Student: The nanobody covers a largely helical surface, rich in basic and aromatic residues, on a DUF2218 domain-containing protein from Acidisoma.

The target is: MTETVLTIAAGAEARWPTAMPARYMGQLCKHFAHRLRVTLNEKDGSIDFDTGRCVLQAESDVLVMRVEAVSEAELPRLQRVVLSHLQRFAFREMTEADLAAIAWVKA

The starting binder is: EVQLVESGGGLVQPGRSLTLSCAASGSISDDGWSGWYRQAPGKQRELVAAILDGTPNPADSVKGRFTISRDNAKNSIYLQMNSLRPEDTALYYCARDSDALLDEMYWGQGTQVTVSS

Predicted starting complex, target first:
Amino acid sequence: MTETVLTIAAGAEARWPTAMPARYMGQLCKHFAHRLRVTLNEKDGSIDFDTGRCVLQAESDVLVMRVEAVSEAELPRLQRVVLSHLQRFAFREMTEADLAAIAWVKA
Amino acid sequence: EVQLVESGGGLVQPGRSLTLSCAASGSISDDGWSGWYRQAPGKQRELVAAILDGTPNPADSVKGRFTISRDNAKNSIYLQMNSLRPEDTALYYCARDSDALLDEMYWGQGTQVTVSS
Repeated sequence: MTETVLTIAAGAEARWPTAMPARYMGQLCKHFAHRLRVTLNEKDGSIDFDTGRCVLQAESDVLVMRVEAVSEAELPRLQRVVLSHLQRFAFREMTEADLAAIAWVKA
Repeated sequence: EVQLVESGGGLVQPGRSLTLSCAASGSISDDGWSGWYRQAPGKQRELVAAILDGTPNPADSVKGRFTISRDNAKNSIYLQMNSLRPEDTALYYCARDSDALLDEMYWGQGTQVTVSS
């Protein structure tokens, strides 16, 4: 089987302030590496989902999360997958109010 | 198909200890996310402690008193609960992440912990 090339039709970016952006980036990537193609470097990473991908940047005090999907209809599902896992990993510093306040900006 | 079975709950006096266990009866990822939740009557379920890749992360309300641990050889996670207080009274649920692509978890049926004089 050859690798399937995805045609991205929708995307959005969120920025979450945290003192530990690289830690959470690493946790997200490591969690998904069992089943998905993942890249992980010191300051950036990516996760290839079935209908899109998540691109991560660990800035000084911000985790930047960009989710891209094959359709507008798929974008919310991938966003939910990324945020729900982030909330579980970061539950001590990401309250439910913090999670609800995360703003996705169309890219 | 995976089933999670909690055990170790019971009635104890304040200040005492309990250890909760959660055994999985099936194939589950060795380094996935696992956690203990609790729900008191009339309240929302809350995450009490989590463990990811061997790193425990307890909630602030139980920090220093509760310790989560994982034994991959036994396919189990544990919650050591020390210095129990009446406000720890709740139904405690085990949850373990099962699928990297979806927001799905395996859940146990819960084990009751009651802390009362």

How are changes judged?

Tutor: Every structure and outcome here is computed rather than measured. Each round is compared with the current lead, and numbering is sequential along each chain, not an antibody scheme.

Student: Summarise what A59W/L101G means for binding.

Tutor: Reduced predicted binding. In CDR2, A59 rests against target F91, whereas tryptophan meets target R23, and binder N57, P58 and D60 lose their polar links to target R92. In CDR3, glycine trades leucine's packing on target L36 for a backbone hydrogen bond to target R35. Either change could be responsible.

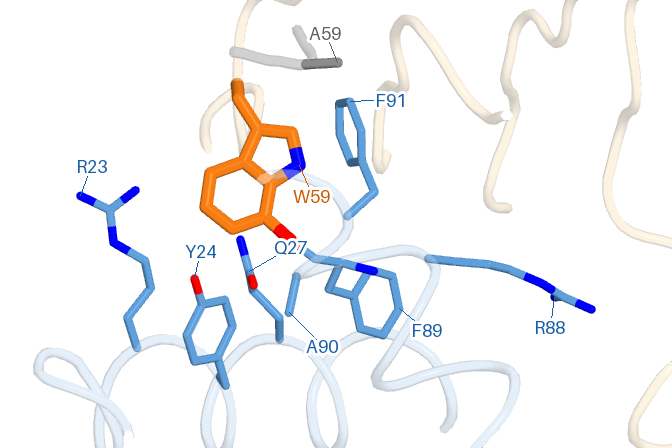
A59W near target R23 and F91, with the old binder overlaid on the new pose, the old side chain gray, the new orange and target residues blue. The close-ups each come from a single predicted structure, whose polar contacts are dashed; the description keeps to bonds found in a majority of the models.

Student: Which way does affinity move with N57D?

Tutor: Its predicted level stays put. Aspartate turns a hydrogen bond with target R92 into a salt bridge and keeps the packing, but is not adopted.

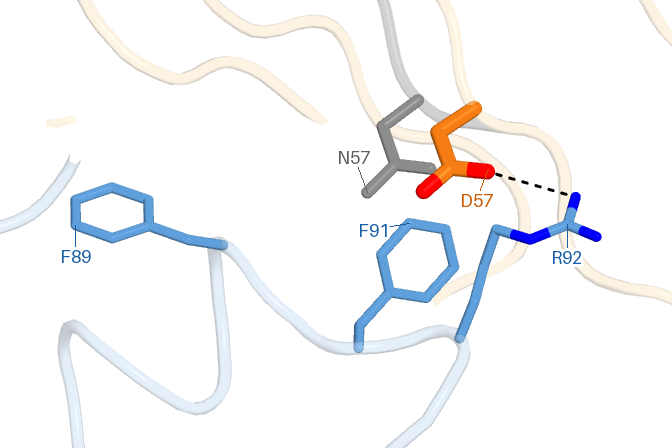
N57D beside target F91 and R92.

Student: What's the likely effect of W33M/N57W?

Tutor: A predicted loss. W33 in CDR1 lies against target R88 and F89 and hydrogen-bonds to that arginine's backbone, which methionine's side chain cannot do. The variant has no reliable placement, so bulk at 57 is also a suspect.

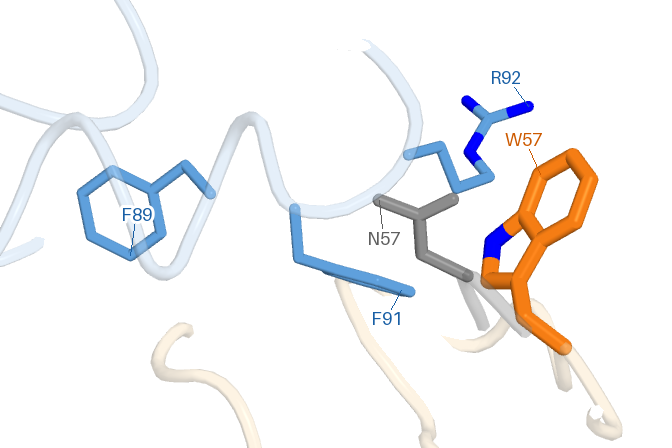
N57W beside target F89, F91 and R92.

Student: Is A59D/D97G a gain or a loss?

Tutor: A large predicted loss, with the geometry uncertain. Glycine removes the carboxylate that bonds to target H31 and R88, while aspartate puts charge where alanine meets target F91. Both could cost something.

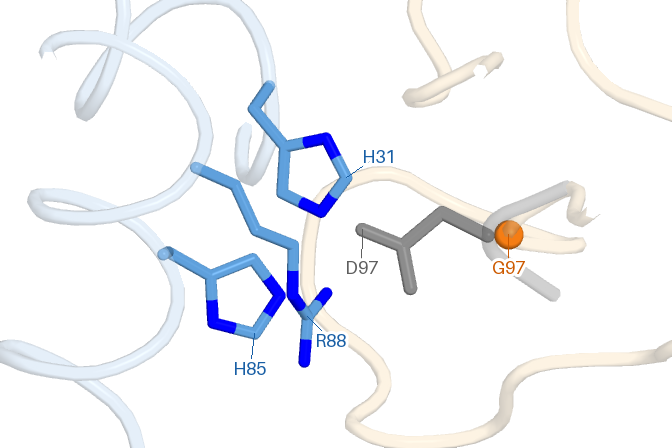
D97G overlaid on the earlier pose, near target H31, H85 and R88.

Student: Does W33R/D53G hurt or help?

Tutor: It hurts predicted binding badly. No dependable pose emerges, but losing both the aromatic ring and D53's salt bridge to target K30, while adding positive charge near target R88, plausibly suits this basic surface poorly.

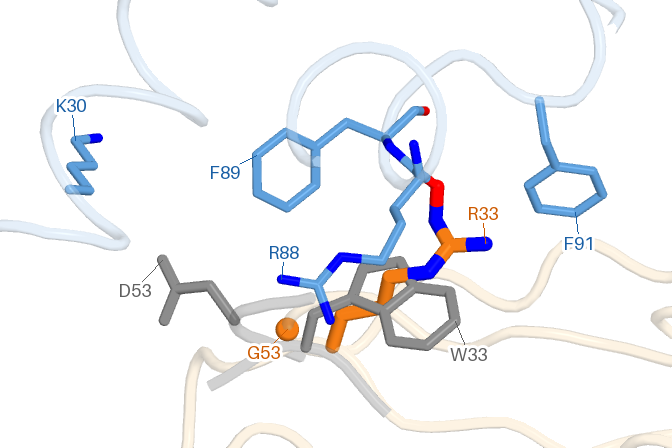
W33R/D53G with target K30, R88 and F89.

Student: Explain what T55S/D103Y does.

Tutor: It impairs modelled binding. T55 has no steady partner, whereas D103 pairs with target R80. Removing that charge may matter, though the changes come together and the new contacts are unclear.

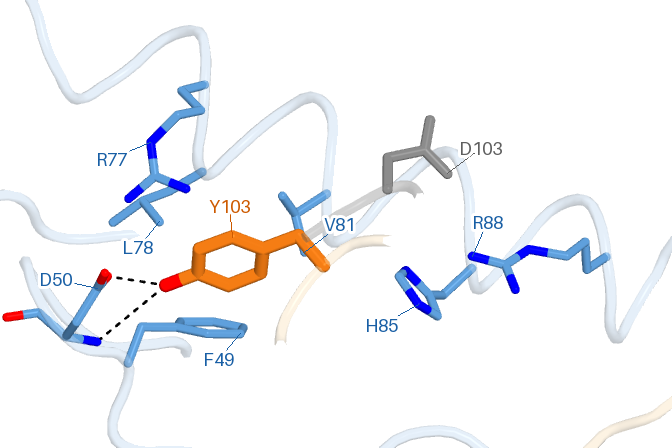
D103Y near target R77, V81 and H85.

Student: What is the consequence of D31S?

Tutor: Essentially unaltered predicted binding. Binder D31 only grazes target H34, and serine only grazes target K30 and H34, so little seems at stake.

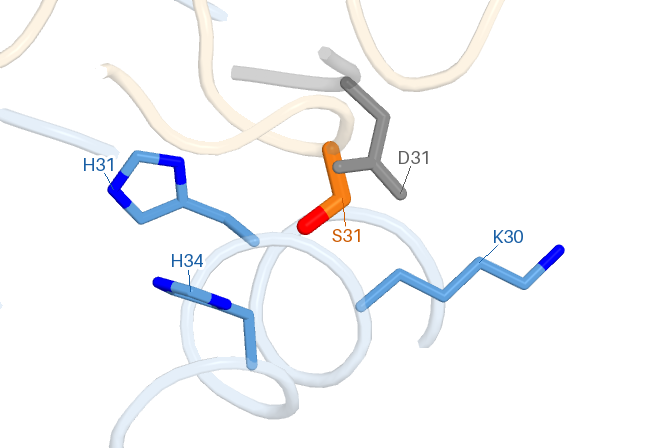
D31S near target K30, H31 and H34.

Student: Where does affinity go with A100Y?

Tutor: Nowhere much, as predicted here. Tyrosine keeps alanine's packing on target F32 and R35 and reaches target L36, without evident benefit.

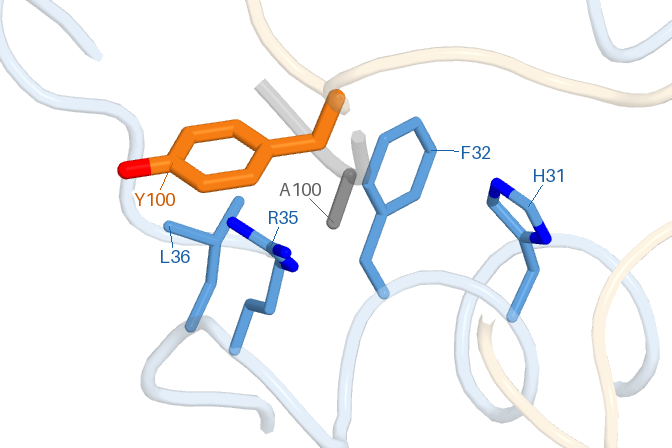
A100Y with target F32, R35 and L36.

Student: What should I expect from S29T/A59L?

Tutor: A predicted loss, without a trustworthy pose. S29 merely brushes target H34, and leucine may crowd alanine's spot against target F91. Every replacement of A59 so far fares worse, though always alongside another change. The starting binder remains the current lead.

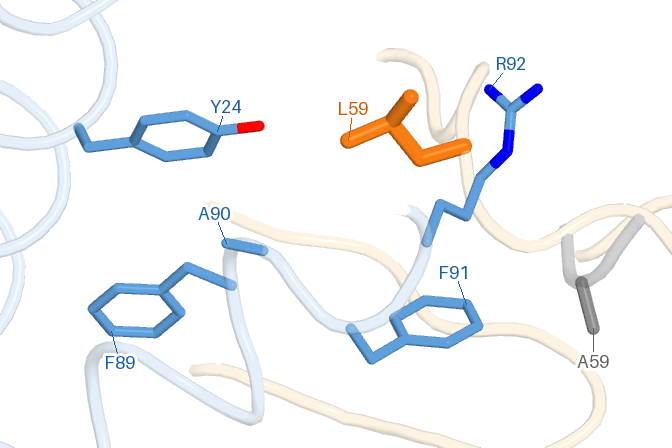
A59L overlaid on the earlier pose, near target Y24 and F91.

Student: Is L52F/D99I a gain or a loss?

Tutor: A predicted gain, and it becomes the current lead. Phenylalanine keeps leucine's contacts with target Q27 and F89 and adds target K30 and H31, suggesting that a broad ring fills this patch better. Where D99 hardly reaches target R35, isoleucine packs against it, and the backbones of binder 99 and 100 hydrogen-bond to it. The credit cannot be divided.

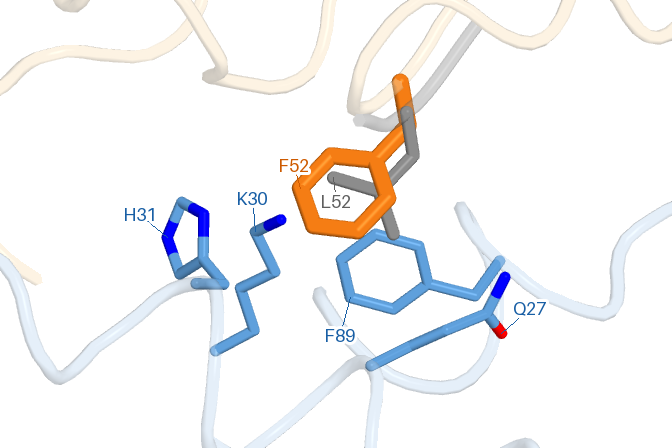
L52F with target Q27, K30, H31 and F89.

Student: Say whether D97P/A100E hurts or helps.

Tutor: It helps predicted binding, and both changes carry forward. Proline gives up aspartate's hydrogen bond to target H31 and salt bridge to target R88, and sits against target H31 and H85. Position 100 loses its backbone bond to target R35, while binder S29 settles against target H34. Proline may stiffen CDR3 and glutamate may suit the basic surroundings, but contacts alone don't explain the gain.

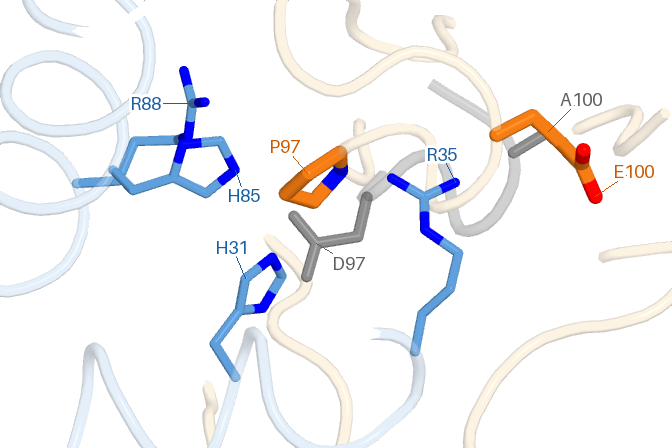
D97P/A100E with target H31, R35, H85 and R88.

Student: What does D53S/L102V do?

Tutor: It sharply impairs modelled binding. Serine loses the salt bridge to target K30. L102 packs against target F49 and V81, while the shorter valine only skims the surface. New contacts from binder L101 and D103 apparently cannot compensate.

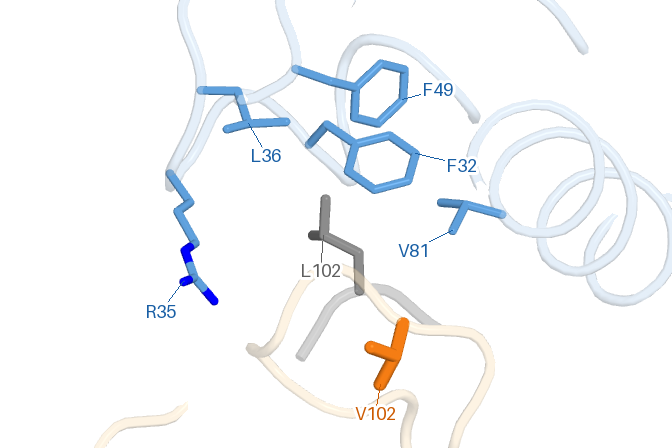
L102V near target F32, F49 and V81.

Student: Summarise the effect of I99E.

Tutor: Enhanced predicted binding, making this the current lead. By now I99 offers only its backbone bond to target R35. Glutamate keeps that and adds packing against the arginine. Its length and negative charge plausibly suit that partner, though no salt bridge appears.

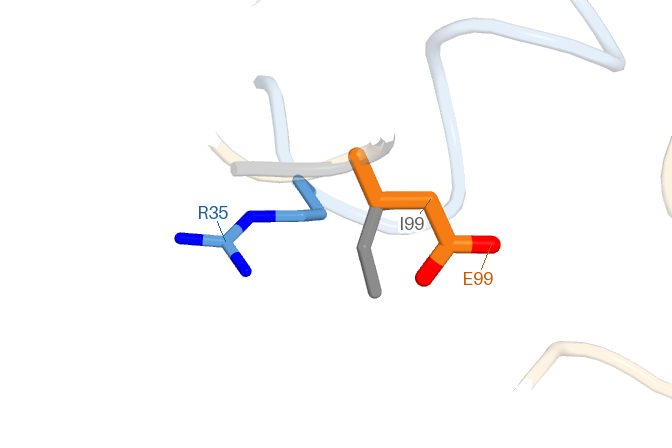
I99E beside target R35.

Student: Which direction does affinity take with P58Y/L102W?

Tutor: Downward, in the prediction. Y58 gains a backbone bond to target R92. Tryptophan keeps target F32 and V81 but exchanges target F49 for R35 and L36, and binder E99 loses its hold on target R35. The larger ring may displace it.

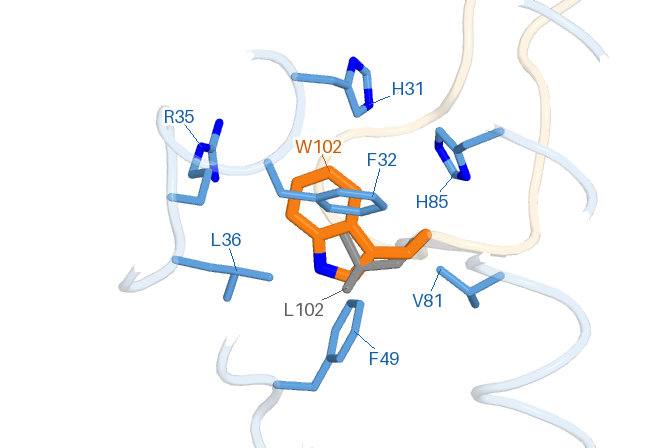
L102W among target F32, R35, L36, F49 and V81.

Student: What's the likely effect of N57D on this lead?

Tutor: No real predicted change, so N57 stays. Aspartate again forms a salt bridge with target R92, perhaps offset by the cost of stripping water from the charges.

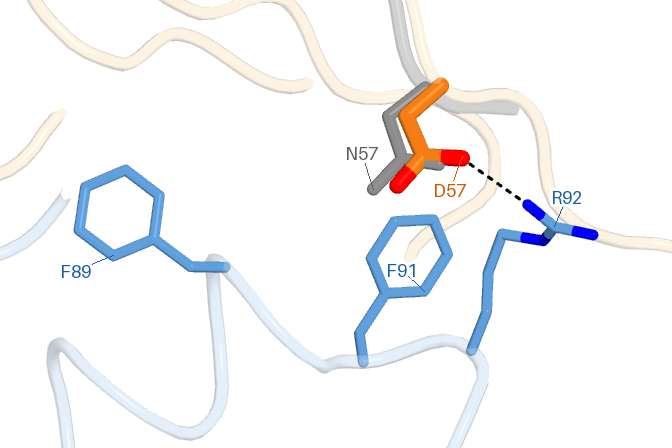
N57D with target F89, F91 and R92.

Student: Is L101N a gain or a loss?

Tutor: A predicted wash. Neither side chain touches the target steadily, and although binder E100 gains packing on target R35, the lead stands.

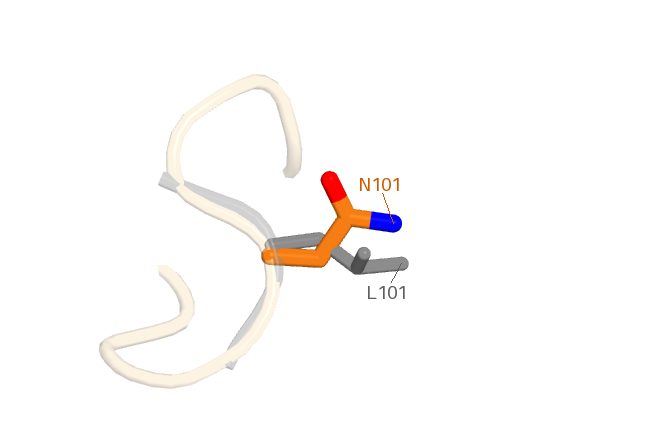
L101N, with no target residue close enough to draw.

Student: Does D53N/D103Y hurt or help?

Tutor: It is predicted to hurt greatly, and the pose is unresolved. Asparagine has aspartate's shape but cannot form its salt bridge to target K30. D103 now makes only glancing contact, which points toward position 53, although tyrosine's bulk could also interfere.

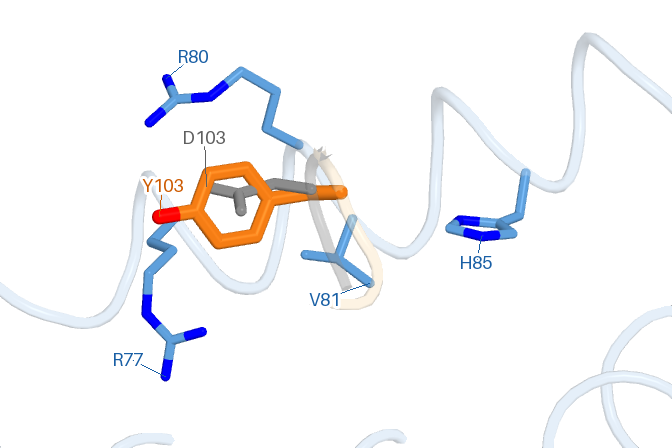
D103Y near target R77, R80, V81 and H85.

Student: Explain what E100W does.

Tutor: It impairs predicted binding. Tryptophan packs against target R35, which glutamate scarcely touches, but binder E99 loses its backbone bond there. Since tyrosine at 100 is tolerated in the starting binder, that lost bond or the lost charge seems a better explanation than size alone.

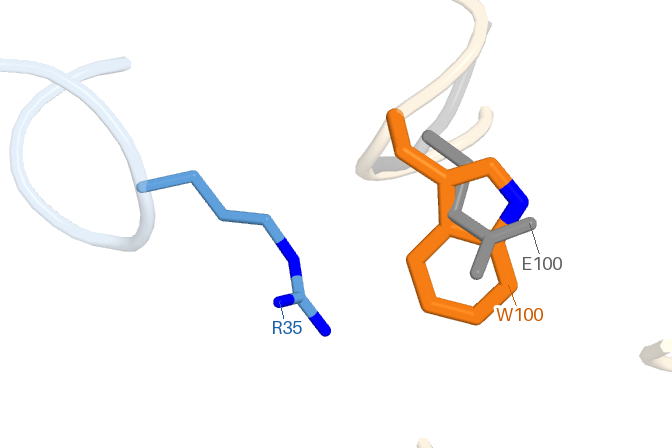
E100W beside target R35.

Student: What is the consequence of F52N?

Tutor: Greatly reduced predicted binding. Asparagine retains target F89 but loses target Q27, K30 and H31. Binder S29 and D53 also lose packing, so the ring probably supports the surrounding interface too.

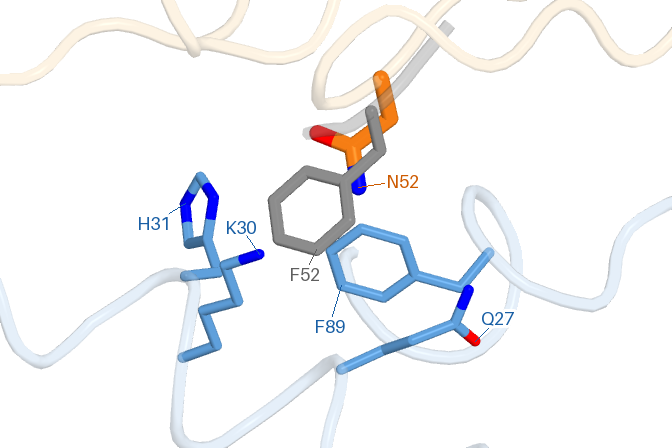
F52N with target Q27, K30, H31 and F89.

Student: Which design comes out best?

Tutor: The one carrying L52F/D97P/D99E/A100E. Its predicted binding is far better than the starting binder's, with moderate confidence in the interface.

Its sequence is: EVQLVESGGGLVQPGRSLTLSCAASGSISDDGWSGWYRQAPGKQRELVAAIFDGTPNPADSVKGRFTISRDNAKNSIYLQMNSLRPEDTALYYCARPSEELLDEMYWGQGTQVTVSS

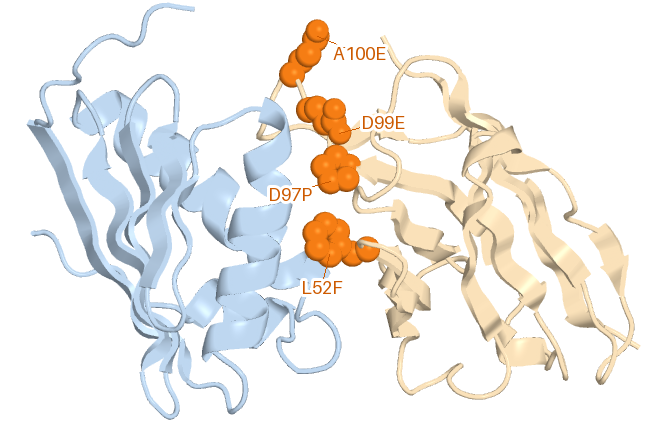
The final complex, with the target pale blue, the binder pale orange and side chains that differ from the start as orange spheres.

Student: What does this target want from a binder?

Tutor: The predictions favor an aromatic ring at binder 52, spanning target Q27, K30, H31 and F89, and glutamate at 99 against target R35. Single changes support both.

Paired changes suggest keeping tryptophan at 33 against target R88 and F89, aspartate at 53 for target K30, a small residue at 59, and leucine at 102 against target F32, F49 and V81. They also favor proline at 97, by target H31 and H85, together with glutamate at 100. Framework L47 and D60 meet target F91 and R92 respectively, but are untested.

The predictions argue against a small polar residue at 52, neutralising 53, and tryptophan at 100 or 102, which accompanies loss of the backbone bond to target R35. An added contact, even a salt bridge, need not improve predicted binding.